# Mutating a nanobody against a DUF2383 domain-containing protein

A tryptophan stood out on one helix of the target, a DUF2383 domain-containing protein from Hymenobacter roseosalivarius. Its broad ring lay among leucines and small residues, forming a largely nonpolar patch with charged side chains at its edges. Every structure and outcome described here reflects a computed view of the interface rather than a laboratory measurement.

Target sequence: MHCQPFPRAAVCYTGLTRPPLSDSFPLLLNAMATENNDGTASLQELLLFVNDRIEGYKKAVEESKDHEMQGYYKQLVSQSQQFANELNAYLRKQGEDPETGTTLKGKLYRGWTDAKALLTATDEKAILSSNVYGEEWALKAYQDALDDHHLPASIRPAVERQFHISEKTYKKLKKLEHST

Starting nanobody: QVQLVESGGGSVQAGGSLRLSCAASGTDLDVTVFGWFRQAPGKEREGVAALLPGLGFTYYADSVKGRFTVSLDNAKNTVYLQMNSLKPEDTALYYCAARDVLSGRYSGRGGFDYWGQGTQVTVSA

Folding the sequences together gives this model.
Amino acid sequence: MHCQPFPRAAVCYTGLTRPPLSDSFPLLLNAMATENNDGTASLQELLLFVNDRIEGYKKAVEESKDHEMQGYYKQLVSQSQQFANELNAYLRKQGEDPETGTTLKGKLYRGWTDAKALLTATDEKAILSSNVYGEEWALKAYQDALDDHHLPASIRPAVERQFHISEKTYKKLKKLEHST
Amino acid sequence: QVQLVESGGGSVQAGGSLRLSCAASGTDLDVTVFGWFRQAPGKEREGVAALLPGLGFTYYADSVKGRFTVSLDNAKNTVYLQMNSLKPEDTALYYCAARDVLSGRYSGRGGFDYWGQGTQVTVSA
């Protein structure tokens, strides 16, 4: 079985199993059962969320009116770019193109925050809350990659390190959100 | 072309309820932010609520939190504003508005592109 990466998800099926459906209740689609034999699909999926981090913190830099917080968000843009660069360097070694796209969810979220700003003033707490939310999704993406047994062993230490750094970032953002 | 058609306005006594409807066509609801705005005579238009169906996000202005609820009926392509415990200060012309957040016409901050004609809500003491 061979998989192709997609902007929103890597999709690879040995077979799509439809669950039995009730008329009134949505059912989850069958879980993705397999990955391609080059082992990079999980990494490409993770990169979509890392690229969402880049865009989210860039947006935080633009929106923040607090000079100290802007500096911190700029550091997080740089940190996230370095994460993406490390993962894309691995993809390049495997003969793959770099992943530069973002998730549909991330695009919708950023559009939501733009639209919400038309209804109310954005303050620093709102910016922090938005980035706490985005960081939760990034942490889930890191965990999903690490739990995928198809993730190549040679990149796993880098993914683990990035995950732990992101956990520390999340905790700091939560503390700042609480004190704001 | 996105079109928005509002209905459900009217007069009620304070403490009453109304449900406004906004029938939407020409857009993918999951990638569209819907906003409810209101404008009282002599005042600037203000946002009161918003909904992004694709992520299930809602927003409510402080003046209406706990009293107003936005919702969606996917089968009817209709966004609702349920207004409970109405007060005279809720009297206004209410507008539905929409913004497709993936359209490519906006690269950042912008206004809502599509607006309904408005429906009057009058709350008597």

Residues are numbered sequentially along each chain, without an antibody numbering scheme. At the start, the binder's V33 in CDR1 and A50, L52, F57 and Y59 in CDR2 surrounded that tryptophan, target W112. CDR3 reached along the same stretch, with L102 near target L104 and F112 near target L118 and L119. Each round mutated the template, meaning the best design so far, and was compared with it.

## 1. Positions 50 and 107

Mutating A to V at position 50 in CDR2 and S to T at position 107 in CDR3 gave a design predicted to bind better, which became the template. V50 kept alanine's contacts with target W112 and L119 and added A115, while position 107 had no lasting partner before or after. As the binder resettled, V101 reached target K107, V33 drew back from target W112 and A115, and framework F37 left target L119. Valine may have filled spare nonpolar space, but the mutations were not tested separately.

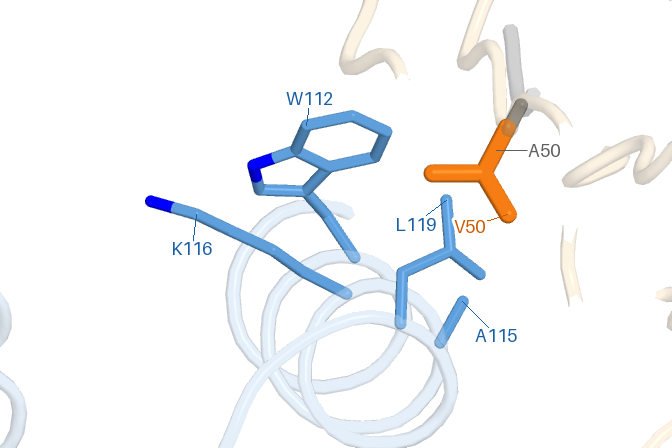
A to V at position 50 beside target W112, A115, K116 and L119, with the old side chain in gray overlaid on the new model, the new one in orange and target residues in blue. Each close-up shows one of several predicted models, with close polar atoms joined by dashes; some don't hold up in repeat predictions, and the text doesn't count them.

## 2. Positions 30 and 109

D to E at position 30 in CDR1, with R to H at position 109 in CDR3, left predicted binding about the same, and the template stood. Either acid at position 30 only grazed target L108, and neither residue at 109 held a steady contact. Both positions were apparently peripheral in this template.

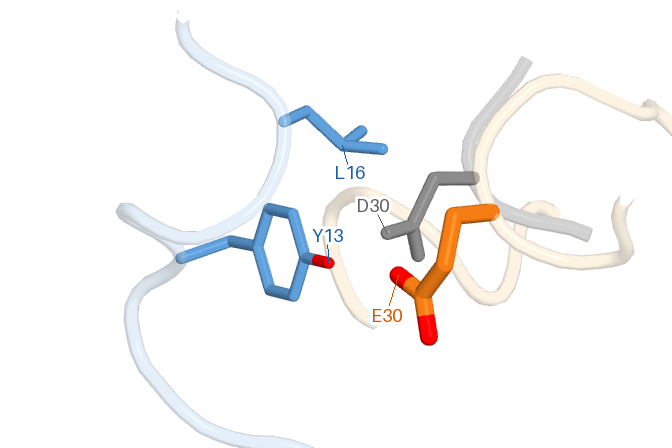
D to E at position 30, with target Y13 and L16.

## 3. Positions 59 and 102

Changing Y to F at position 59 in CDR2 and L to M at position 102 in CDR3 made little difference to predicted binding, and neither was kept. F59 met target W112, K116, L119 and T120 just as tyrosine had, suggesting that the hydroxyl was dispensable. The more flexible M102 loosened leucine's contact with target L104, while binder V33 gained target G111.

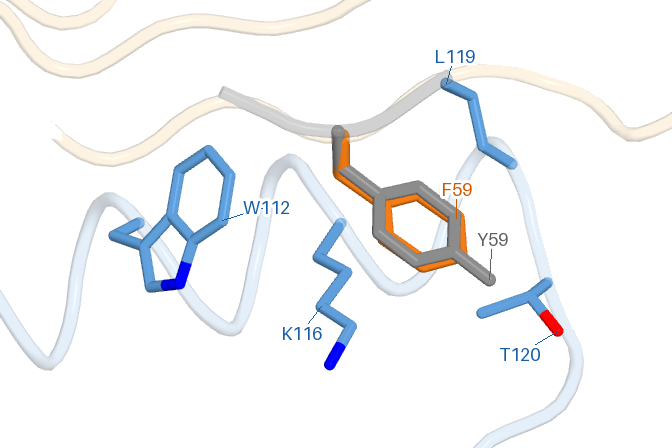
Y to F at position 59, with target W112, K116, L119 and T120.

## 4. Position 107

With T to K at position 107 in CDR3, the nanobody was predicted to bind about as well as before, so threonine stayed. Neither side chain engaged the target consistently, and the added charge probably remained in solvent.

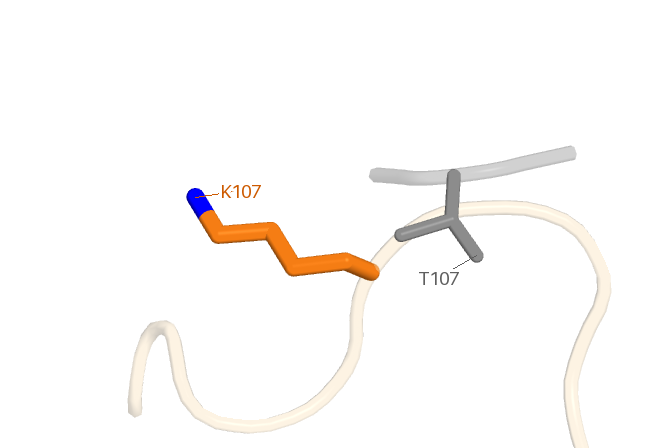
T to K at position 107, with no target residue near enough to be drawn.

## 5. Positions 33 and 55

The variant carrying V to Y at position 33 in CDR1 and L to V at position 55 in CDR2 was predicted to bind far worse and was discarded. In the template, V33 lay lightly against target G111, W112 and A115, and L55 rested on target L108 and Y109. The variant could not be placed reliably, so its contacts were unknown. Tyrosine may have been too large so close to the helix, or the shorter, branched valine may have fitted poorly at 55.

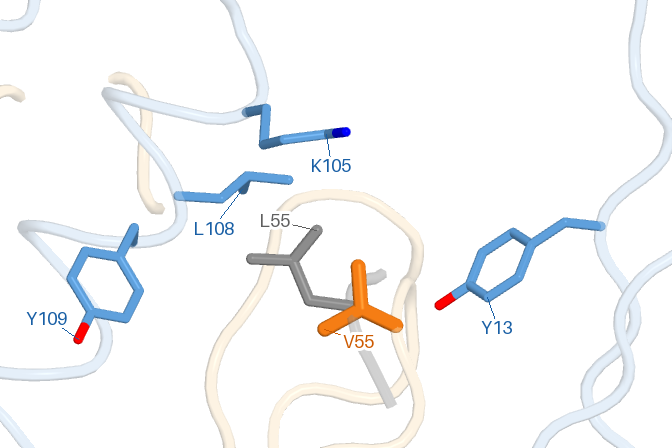
L to V at position 55, overlaid on the template complex near target Y13, K105, L108 and Y109.

## 6. Positions 51 and 52

Two CDR2 mutations, L to N at position 51 and L to W at position 52, made predicted binding far worse, and both were dropped. L51 had only brushed target W112, whereas L52 had pressed against target L108 and W112. No dependable arrangement emerged for the variant. A bulky new ring could have crowded the target's tryptophan, although polar asparagine could also have disturbed the nanobody's own packing.

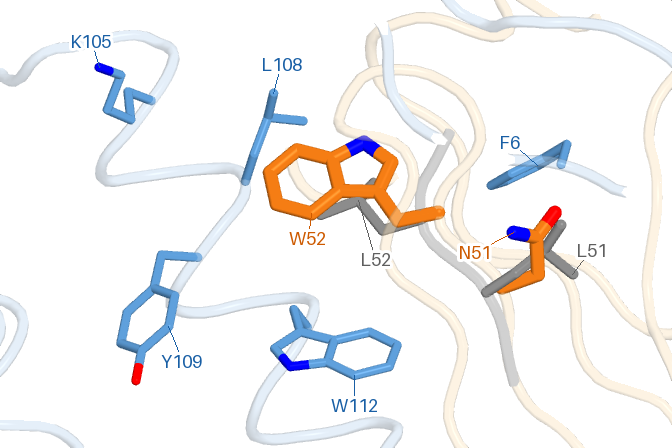
L to N at position 51 and L to W at position 52, overlaid on the template complex near target L108, Y109 and W112.

## 7. Positions 106 and 110

After Y to W at position 106 and G to T at position 110, both in CDR3, predicted binding was essentially unchanged, and the template was retained. W106 reached target G111, D114 and A115, where tyrosine had made no stable contact. Position 110 still skimmed target L118, and binder F112 lost target A115. The new contacts may simply have offset that loss.

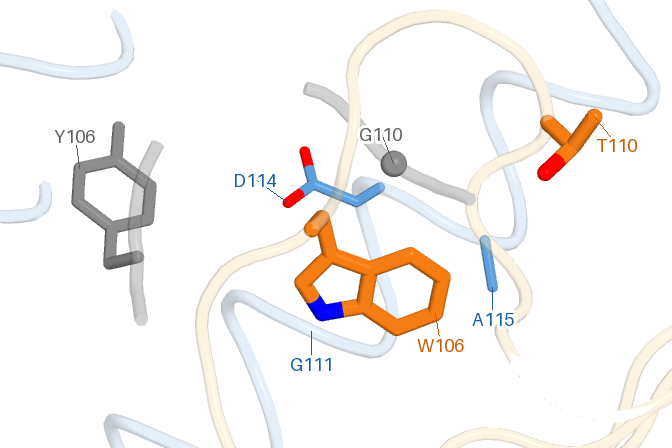
Y to W at position 106 and G to T at position 110, with target G111, D114 and A115.

## 8. Positions 55 and 108

L to Q at position 55 in CDR2 and G to Q at position 108 in CDR3 yielded a design predicted to bind much like the template, which stayed. Q55 gave up leucine's close fit against target L108 and Y109, only grazing target Q4 and L108. Binder position 108 remained unengaged, while V33 gained target G111 and W112. Leucine at 55 thus appeared replaceable, at least in this pairing.

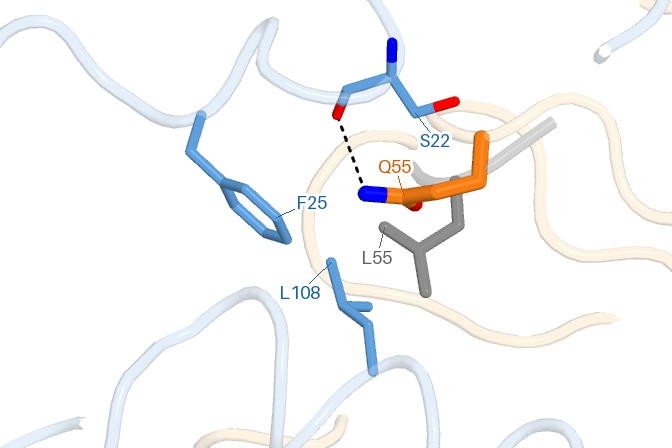
L to Q at position 55, with target S22, F25 and L108.

## 9. Positions 59 and 108

Introducing Y to E at position 59 in CDR2 and G to R at position 108 in CDR3 had no clear effect on predicted binding, and neither was carried forward. E59 still lay against target W112, K116 and L119 but lost T120, and binder R108 found no regular partner. Binder V101 traded target K107 for G111, while binder L102 picked up K107. Glutamate's methylene groups may have stood in for part of the ring.

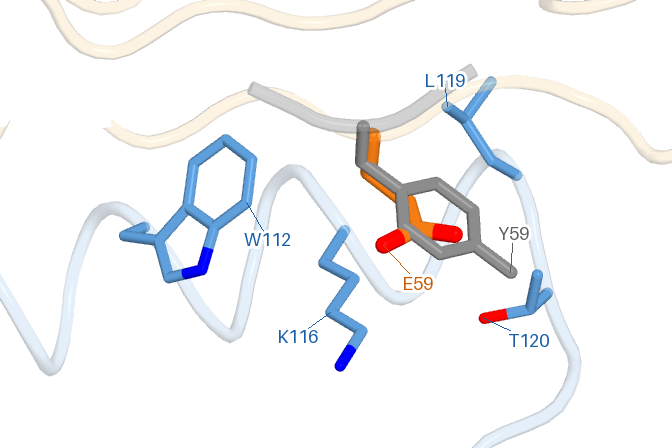
Y to E at position 59, with target W112, K116, L119 and T120.

## 10. Position 50

The single CDR2 mutation V to I at position 50 left predicted binding level, so valine remained. Isoleucine kept target W112, A115 and L119 and extended to K116, and binder V101 and L102 rearranged as in round 9. The site seemed to have room for the extra carbon without rewarding it.

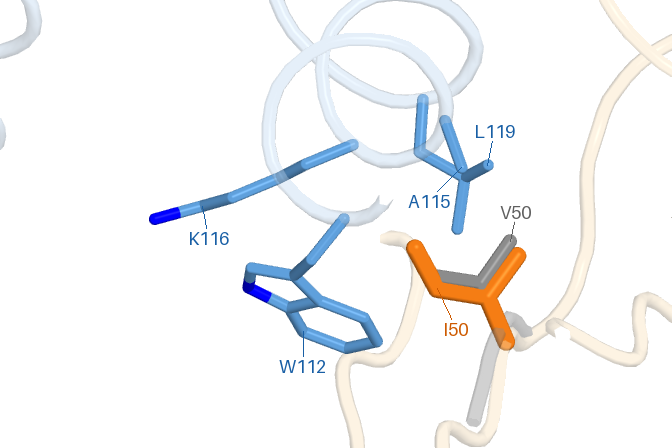
V to I at position 50, with target W112, A115, K116 and L119.

## 11. Position 108

A design with G to N at position 108 in CDR3 was predicted to bind neither better nor worse, and the template stood. Neither residue made a persistent target contact. As with glutamine and arginine earlier, this part of the loop appeared to have space for a side chain.

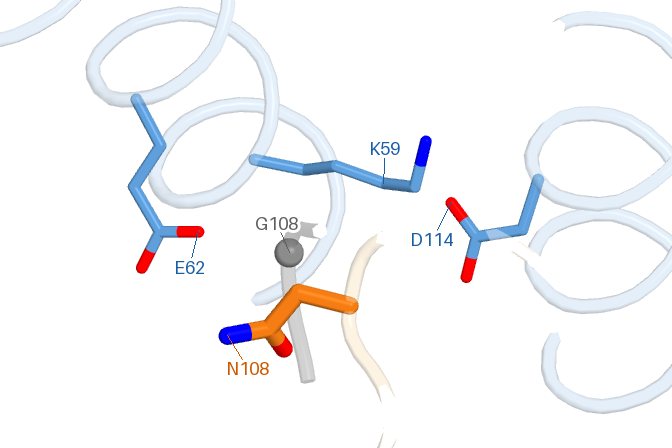
G to N at position 108, with target K59, E62 and D114.

## 12. Position 55

When L to R at position 55 in CDR2 was tried alone, the nanobody was predicted to bind far worse, and leucine was kept. Leucine had covered target L108 and Y109, but the arginine variant gave no trustworthy placement. Because glutamine had been tolerated, lost nonpolar contact seemed an incomplete explanation. Arginine's length, or its positive charge near target K105, was a more plausible cause.

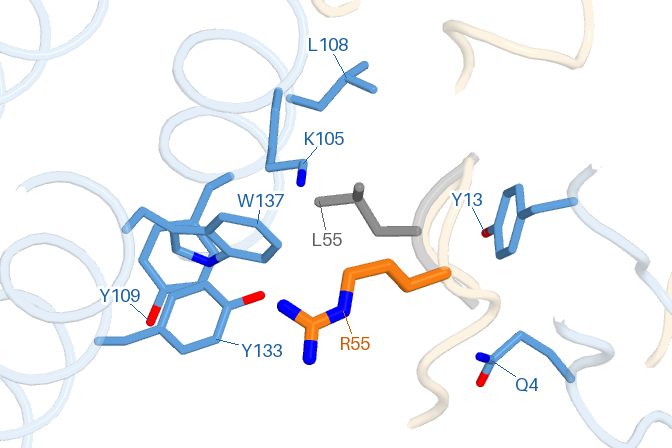
L to R at position 55, overlaid on the template complex near target K105, L108, Y109 and Y133.

## 13. Position 52

Mutating L to A at position 52 in CDR2 produced a design predicted to bind better, and it became the template. Alanine gave up target L108 but still met W112, and the binder shifted so that V33 settled against target G111 and W112. The smaller side chain probably let the neighboring loop approach the helix more closely. That reading also fitted round 6, where tryptophan had occupied this position.

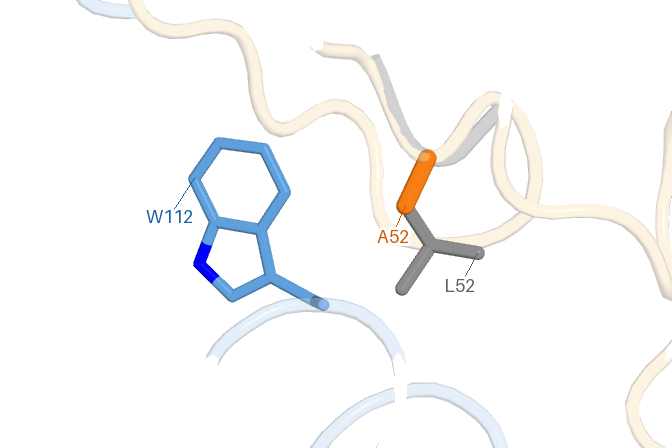
L to A at position 52, with target W112.

## 14. Positions 52 and 99

With A to L at position 52 in CDR2 and R to K at position 99 in CDR3, the design was predicted to bind worse and was set aside. Leucine regained target L108, but binder V33 lost target G111 and W112, and binder V31 lost target L104. K99 did not maintain arginine's salt bridge to target D114. The changes at V33 reversed those of round 13, pointing toward leucine, although this round alone could not exclude a cost from lysine.

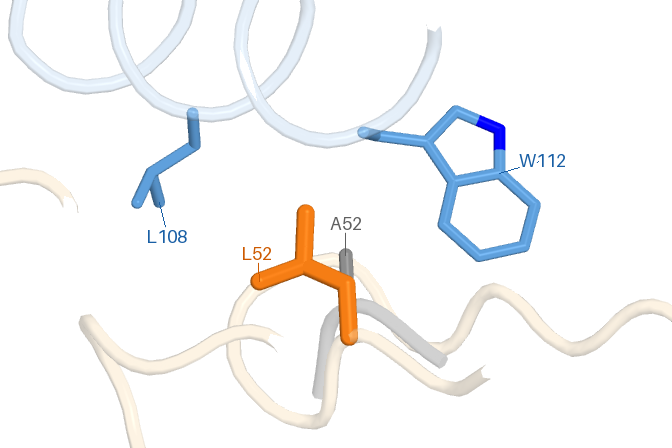
A to L at position 52, with target L108 and W112.

## 15. Position 112

F to Y at position 112 in the binder's CDR3 scarcely altered predicted binding, so phenylalanine stayed. Both rings rested against target A115 and L118. The added hydroxyl apparently neither obstructed that fit nor found a useful partner.

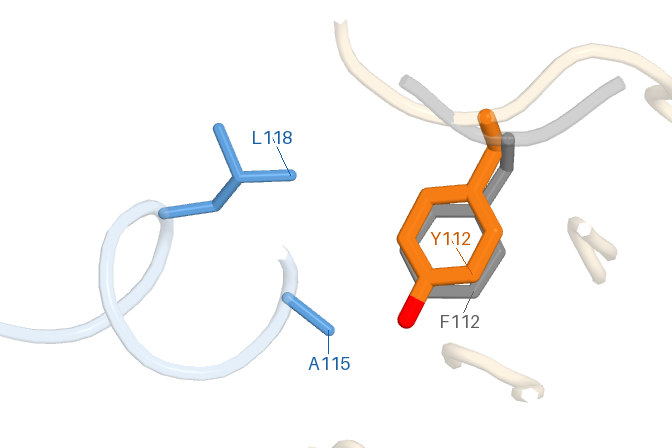
F to Y at binder position 112, with target A115 and L118.

## 16. Position 99

On its own, R to K at position 99 in CDR3 gave about the same predicted binding, and the template kept arginine. The salt bridge to target D114 disappeared again, leaving lysine in glancing contact with target G111. That charge pair therefore seemed to contribute little, which strengthened the case that leucine at 52 had caused the decline in round 14.

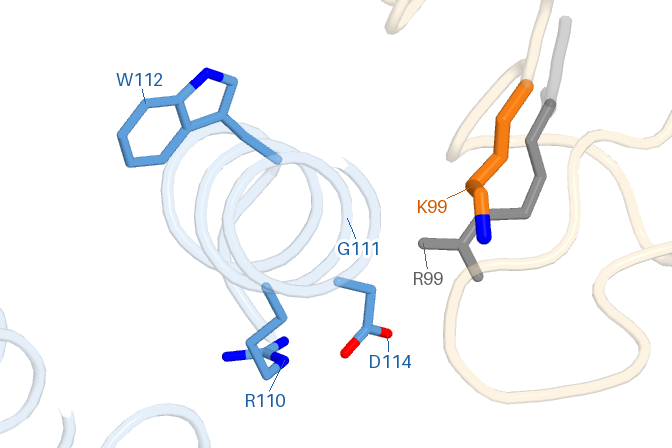
R to K at position 99, with target R110, G111, W112 and D114.

## 17. Positions 105 and 106

R to D at position 105 and Y to K at position 106, both in CDR3, gave a nanobody predicted to bind better, and both were adopted. Position 105 had no consistent target contact in either form. Tyrosine at 106 had brushed target D114, whereas lysine lightly met target T102 and K107. As the binder shifted, its G110 gained a backbone hydrogen bond to target D114. The benefit may have come indirectly, through the loop's shape or charge, and could not be assigned to either mutation alone.

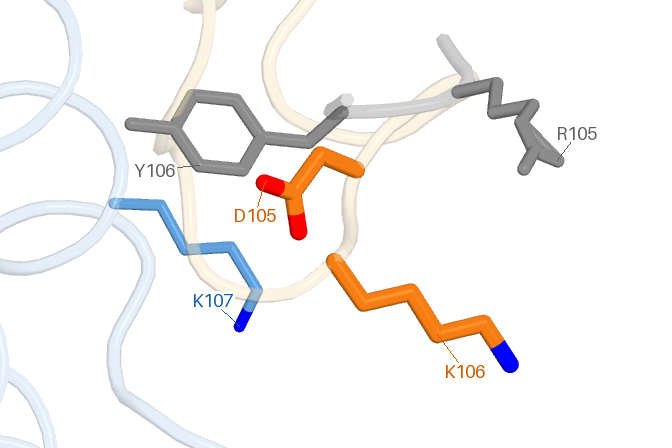
R to D at position 105 and Y to K at position 106, with target K107.

## The final design

The design from round 17 was the best overall and was predicted to bind far better than the starting nanobody. It carried A to V at position 50, L to A at position 52, R to D at position 105, Y to K at position 106 and S to T at position 107.

Final nanobody: QVQLVESGGGSVQAGGSLRLSCAASGTDLDVTVFGWFRQAPGKEREGVAVLAPGLGFTYYADSVKGRFTVSLDNAKNTVYLQMNSLKPEDTALYYCAARDVLSGDKTGRGGFDYWGQGTQVTVSA

In its confidently modelled interface, binder V33, A52 and F57 surrounded target W112, and CDR3 also reached a second helical stretch. Binder T107 lay against target E55 and made a backbone hydrogen bond to target R110, while the backbones of binder G108 and target G111 bonded to each other. Binder R109 formed salt bridges with target E55 and E62. No round isolated the value of these contacts.

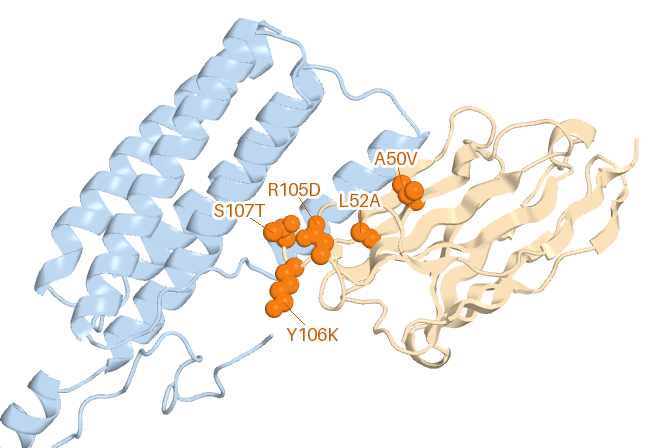
The whole final complex, with the target in pale blue, the binder in pale orange and side chains that differ from the start as orange spheres.

## What this target wants from a binder

The predictions favored a close, mostly nonpolar fit around target W112. The clearest preference was for small alanine over leucine at binder position 52, alongside valine at 33 and an aromatic ring at 57, a position never varied. Valine or isoleucine at 50 suited target A115 and L119, and phenylalanine or tyrosine at binder position 112 suited target A115 and L118. Binder V31, L55, V101 and L102 covered the region of target L104 and L108, while position 59 accepted either ring or glutamate.

In CDR3, the predictions favored D105 and K106 together, in a loop that offered backbone hydrogen bonds to the target and an arginine to its glutamates. The salt bridge from binder R99 appeared optional. The predictions argued against arginine at 55, tyrosine at 33 combined with valine at 55, and asparagine at 51 combined with tryptophan at 52. Near the central tryptophan, they favored leaving room for a close approach over adding bulk.